Target, a cupin domain-containing protein from Actinomycetota: MKFEFVTGAPISEEQALREAAEMGLHAIAYDHQQTEDSEVHFHEFNVNIWLISGEAAFATPDGEIYEAKSGCRLSAPAGWLHQELISPTHRLVLGTNIPASEWTQPIDKTEPGMLRA

Starting design, a 79-residue minibinder: QKSEAESFIERIMRTGREPYLPIFERFAKENRVRFVDAGGEEEELSEEERQKALMNLFQENKQQFMKQYKKEIEEVMNQ

The site has several neighboring parts. The binder's strand pairs with the target strand around Ala27 to Asp31, its third helix lies against the target stretch from Ala100 to Ile107, and its fourth helix meets the target loop from Gln33 to Glu39. All structures and outcomes here are computed predictions, untested by experiment. Each variant is built on the incumbent, the best design so far, and compared with it.

## Variant 1

N56Q + E60M + Q63N scores level with the starting design, which remains the incumbent. In the binder's third helix, Glu60 lies near the target's acidic Glu84 and Asp108, whereas Met60 settles against target His43, Phe45, Leu94, Trp103 and Ile107. That looks favorable, but binder Gln56 loses a hydrogen bond to the target's Ala100 backbone, and the shorter Asn63 loses one to target Glu36. Gains and losses may cancel.

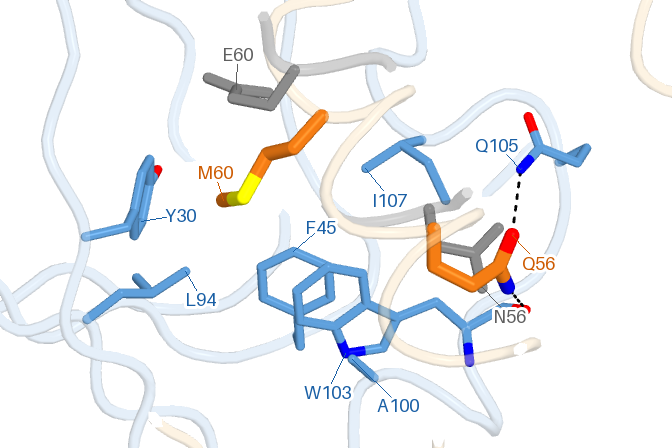
N56Q and E60M near target Tyr30, Leu94, Trp103 and Ile107, with old side chains in gray, new ones in orange and target residues in blue. In every panel, a dashed line is a polar contact in that particular model; the text follows the consensus of the predictions, so the two can differ.

## Variant 2

V36I + E49Q scores above the starting design and becomes the incumbent. On the binder's strand, Ile36 keeps valine's backbone pairing and its contact with target Leu17, and now also rests against target Ala27. In the third helix, Gln49 touches target Ser101 as glutamate did. The extra nonpolar contact is a plausible cause, though removing a charge may also help.

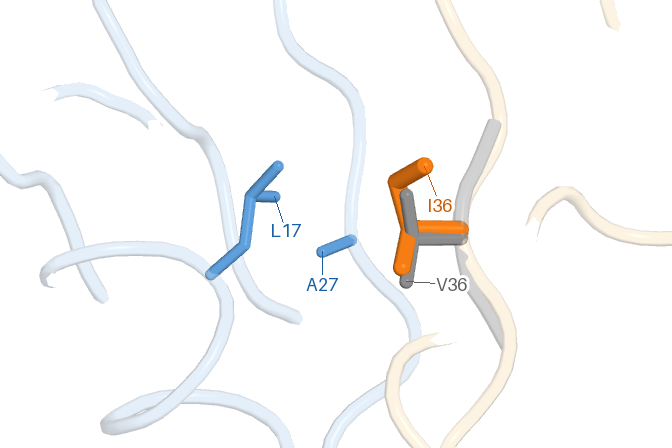
V36I beside target Leu17 and Ala27.

## Variant 3

A5G + A53N + N56Q scores below the incumbent. Binder Asn53 trades alanine's packing against target Ala100 and Ser101 for a hydrogen bond to the Ser101 backbone, while Gln56 preserves asparagine's bonds. Position 5 has no lasting target contact, but glycine may loosen the binder's first helix. No single replacement can be blamed.

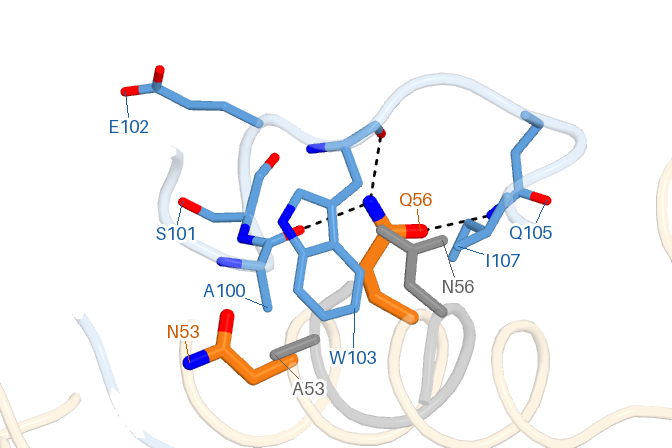
N56Q and A53N beside target Ala100, Ser101, Trp103 and Gln105.

## Variant 4

With Q1S + Y69F, the design scores about even, and the incumbent stays. Neither the binder's first residue nor position 69, in its fourth helix, engages the target steadily before or after replacement.

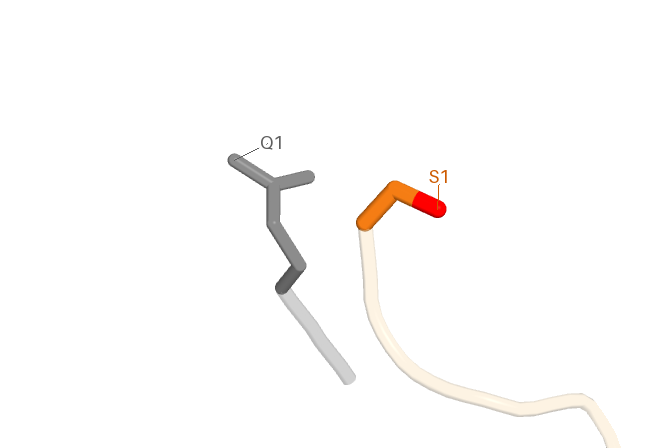
Q1S, with the old binder laid onto the new pose and no target residue near enough to draw.

## Variant 5

R32K + M55F also scores level and is not kept. In the loop before the binder's strand, Arg32 forms a salt bridge with target Asp31 but lies against the like-charged target Arg91. Lys32 sheds both the attraction and the repulsion, keeping only a backbone hydrogen bond to Arg91. Binder Phe55, like methionine, merely grazes target Gln105.

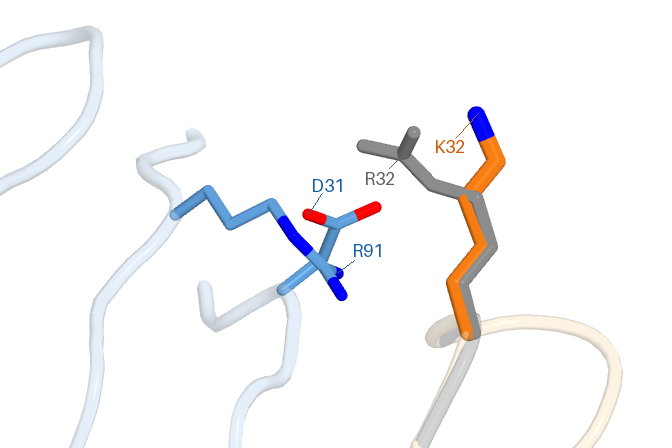
R32K beside target Asp31 and Arg91.

## Variant 6

N31K + K67Q scores below the incumbent. At the end of the binder's second helix, Lys31 retains the backbone bond to target Asp31, but loses asparagine's packing there and forms no salt bridge. In the fourth helix, Gln67 draws away from target Thr35. The bridge from binder Lys62 to target Asp108 also disappears, so several small losses may add up.

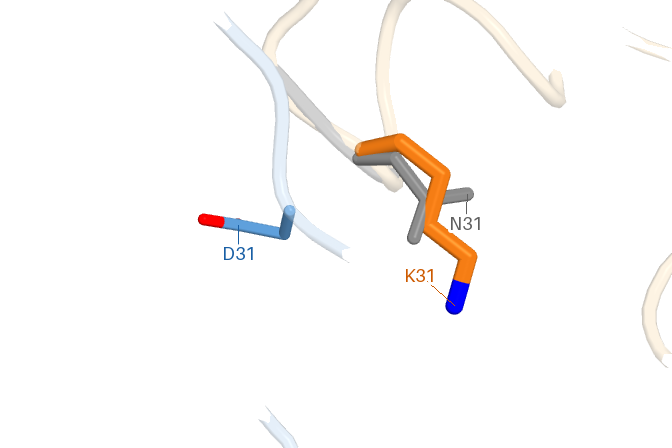
N31K beside target Asp31.

## Variant 7

The pair I36V + N61D scores below the incumbent. Restoring valine to the binder's strand removes the packing against target Ala27. In the loop after the third helix, Asp61 still bonds to target His32, but loses contact with target Tyr30 and brings a negative charge to an acidic region. The result fits a preference for isoleucine at 36 without isolating it.

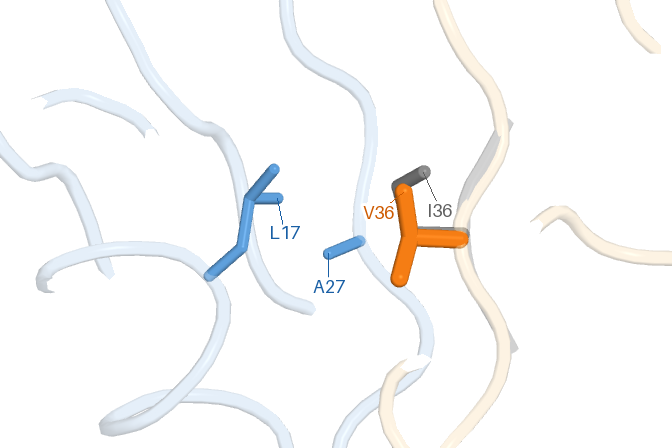
I36V beside target Leu17 and Ala27.

## Variant 8

R34E + D37S scores below the incumbent. Arg34, on the binder's strand, forms salt bridges with target Glu13 and Glu14. Glutamate keeps the backbone pairing with target Ala29 but sets a negative charge beside Glu13. This reversal is the likelier cause, since the binder's Asp37, replaced by serine, only brushed target Leu25.

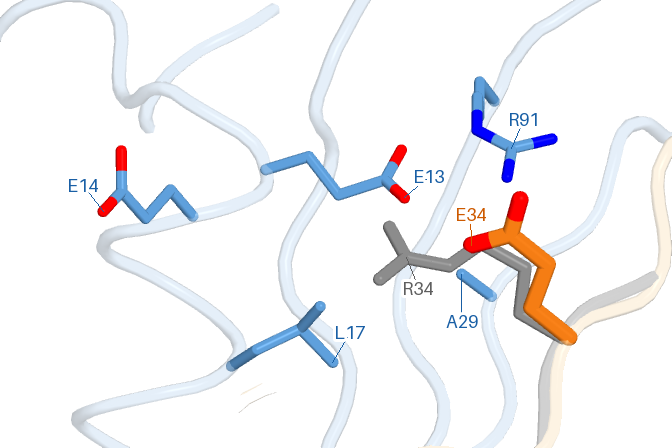
R34E near target Glu13, Glu14 and Ala29.

## Variant 9

R32K + A53N + E60L scores above the incumbent and takes its place. Binder Leu60 gives up a hydrogen bond to target His43, but removes the charge near target Glu84 and Asp108 and nestles against target Trp103 and Ile107. Lys32 and Asn53 repeat their earlier contacts, and binder Lys62 gains a bridge to target Glu39.

The first two replacements have appeared in variants that brought no gain, which makes leucine the leading explanation. It is not isolated, however, and the variant with methionine here only scored level.

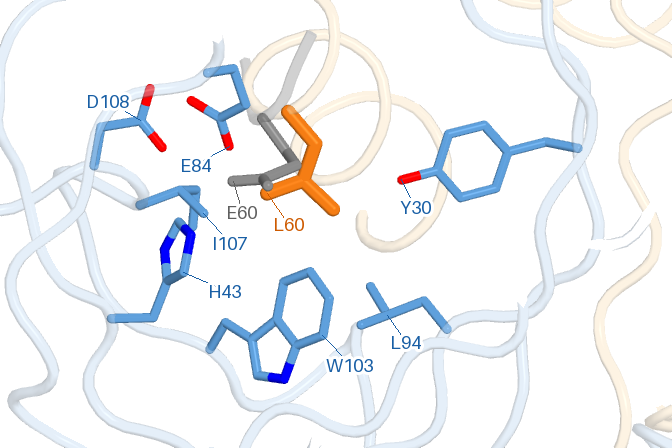
E60L among target Tyr30, His43, Glu84, Leu94, Trp103, Ile107 and Asp108.

## Variant 10

N53R + K62P scores below the new incumbent. Binder Arg53 lies against target Ala100 and Ser101 but loses asparagine's hydrogen bond. At the start of the fourth helix, Pro62 abolishes the salt bridges to target Glu39 and Asp108. Losing the positive charge at that acidic patch probably matters, and proline may also constrain the backbone.

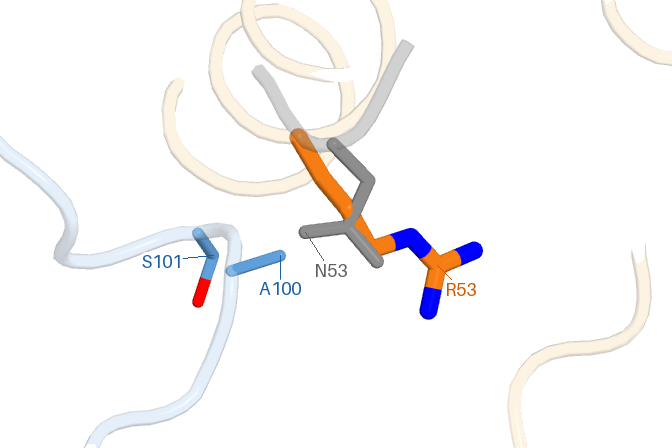
N53R beside target Ala100 and Ser101.

## Variant 11

F35R + L57F + N61Y scores far below the incumbent. On the binder's strand, Arg35 still touches target Ile28, but puts a charge against that nonpolar side chain. Binder Phe57 meets target Ile28 and Tyr30, as leucine did, while Tyr61 meets target Tyr30 and His32 without asparagine's hydrogen bond.

Packing is lost elsewhere, including between binder Leu60 and target Ile107. The new rings may crowd Tyr30 and shift the binder, although the contacts alone do not explain so large a fall.

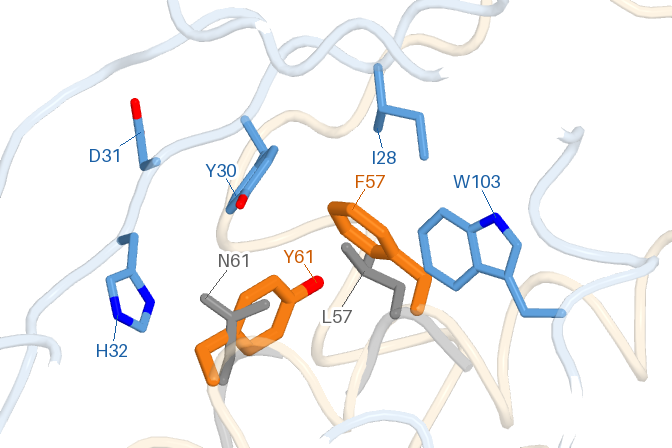
N61Y and L57F near target Ile28, Tyr30 and His32.

## Variant 12

F35W + N61G scores above the incumbent and replaces it. Binder Trp35 covers target Ile28 with a larger ring, while Gly61 gives up nearly all contact with target Tyr30 and His32. Along the binder's third helix, Leu60 now reaches Tyr30, Met55 meets target Gln105, and Gln59 bonds to the backbone of target Ile107. Glycine may let the helix seat more closely, but tryptophan could equally contribute.

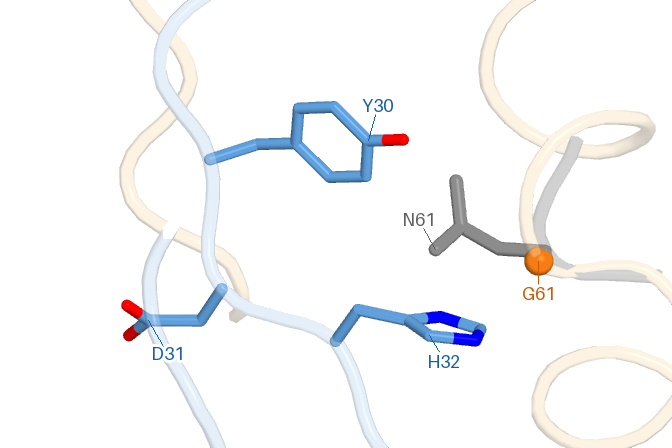
N61G near target Tyr30, Asp31 and His32.

## Variant 13

M13E + Q49F scores far below the incumbent. In the binder's first helix, Glu13 still touches target Gln105, but places a charge where a nonpolar side chain sat. Binder Phe49 loses glutamine's contact with target Ser101 and finds no other partner. Binder Ile36 and Leu57 also slip from target Ala27 and Tyr30, suggesting a wider disturbance whose source is unclear.

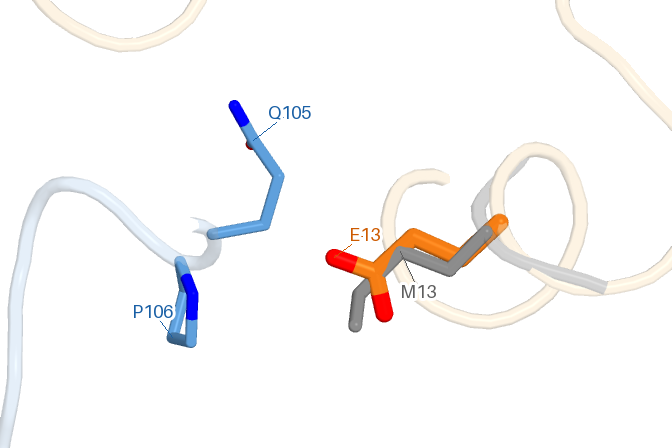
M13E beside target Gln105 and Pro106.

## Variant 14

M13L + M55W scores on a par with the incumbent, which is retained. Binder Leu13 preserves the contact with target Gln105, and Trp55 adds a hydrogen bond to the same residue. Meanwhile, binder Asn56 leaves target Ile107 and binder Gln64 loses its bond to target His32, perhaps offsetting the addition.

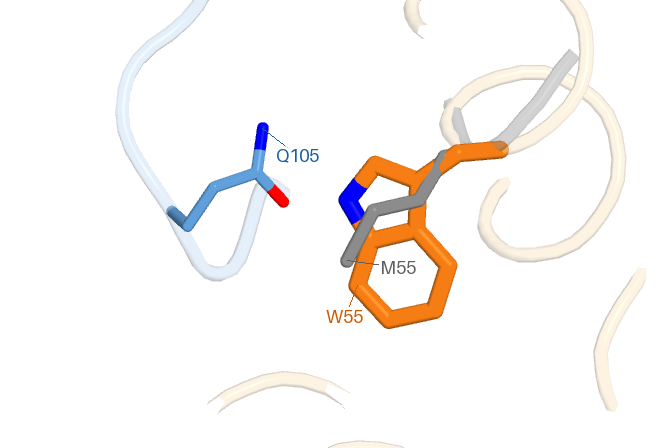
M55W beside target Gln105.

## Variant 15

G61T + Q63G scores below the incumbent. Binder Thr61 regains contact with target Tyr30 and His32, but binder Leu60 loses its hold on Tyr30, consistent with competition for space. In the fourth helix, Gly63 forfeits glutamine's hydrogen bonds to target Gln34 and Thr35 and its packing against target Glu36 and Ser38. Either replacement could account for the decline.

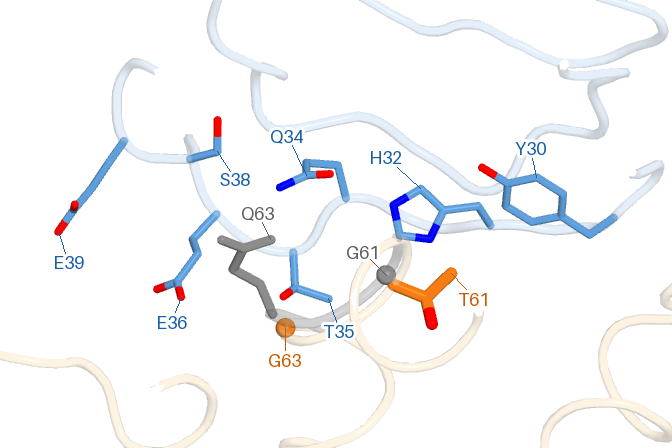
Q63G and G61T near target Tyr30, His32, Gln34, Thr35, Glu36 and Ser38.

## Variant 16

L60Q + Q64H scores far below the incumbent. Binder Gln60 bonds to target Tyr30 and still touches target Trp103 and Ile107, but loses target Leu94 and puts an amide in a largely nonpolar pocket. In the fourth helix, His64 loses glutamine's bonds to target His32 and the Gln33 backbone. Both changes plausibly contribute.

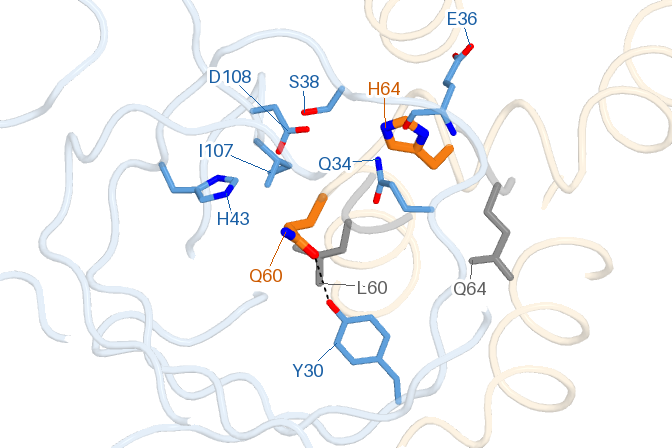
L60Q and Q64H near target Tyr30, Gln34, Glu36, His43 and Ile107.

## The final design

The best design is variant 12, which carries R32K + F35W + V36I + E49Q + A53N + E60L + N61G. It scores far above the starting design, and its interface is predicted with confidence.

Final sequence: QKSEAESFIERIMRTGREPYLPIFERFAKENKVRWIDAGGEEEELSEEQRQKNLMNLFQLGKQQFMKQYKKEIEEVMNQ

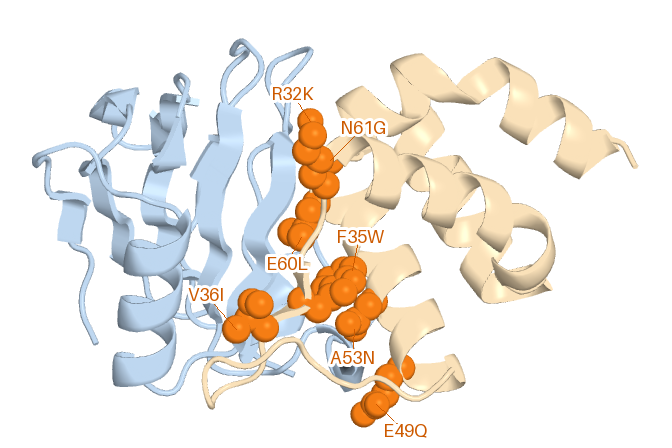
The whole final complex, with the target in pale blue, the binder in pale orange and side chains that differ from the start as orange spheres.

## What the target wants

Because the replacements came in groups, preferences at single positions are inferences. Along the binder's strand, the predictions favor backbone pairing with target Ala27 and Ala29, supported by Arg34 facing target Glu13 and Glu14, an aromatic residue at 35 over target Ile28, and Ile36 against target Leu17 and Ala27.

In the binder's third helix, they favor leucine at 60, in the pocket formed by target Tyr30, Leu94, Trp103 and Ile107, followed by glycine at 61. Binder Asn56 and Gln59 supply hydrogen bonds around target Gln105. In the fourth helix, they favor Lys62 between target Glu39 and Asp108, with Gln63 and Gln64 bonding to target residues from His32 to Thr35.

The predictions disfavor acidic side chains facing the target's acidic patches, charges at binder positions 13 and 35, a polar residue at 60, added bulk around target Tyr30, and loss of the polar contacts made by binder positions 62 to 64.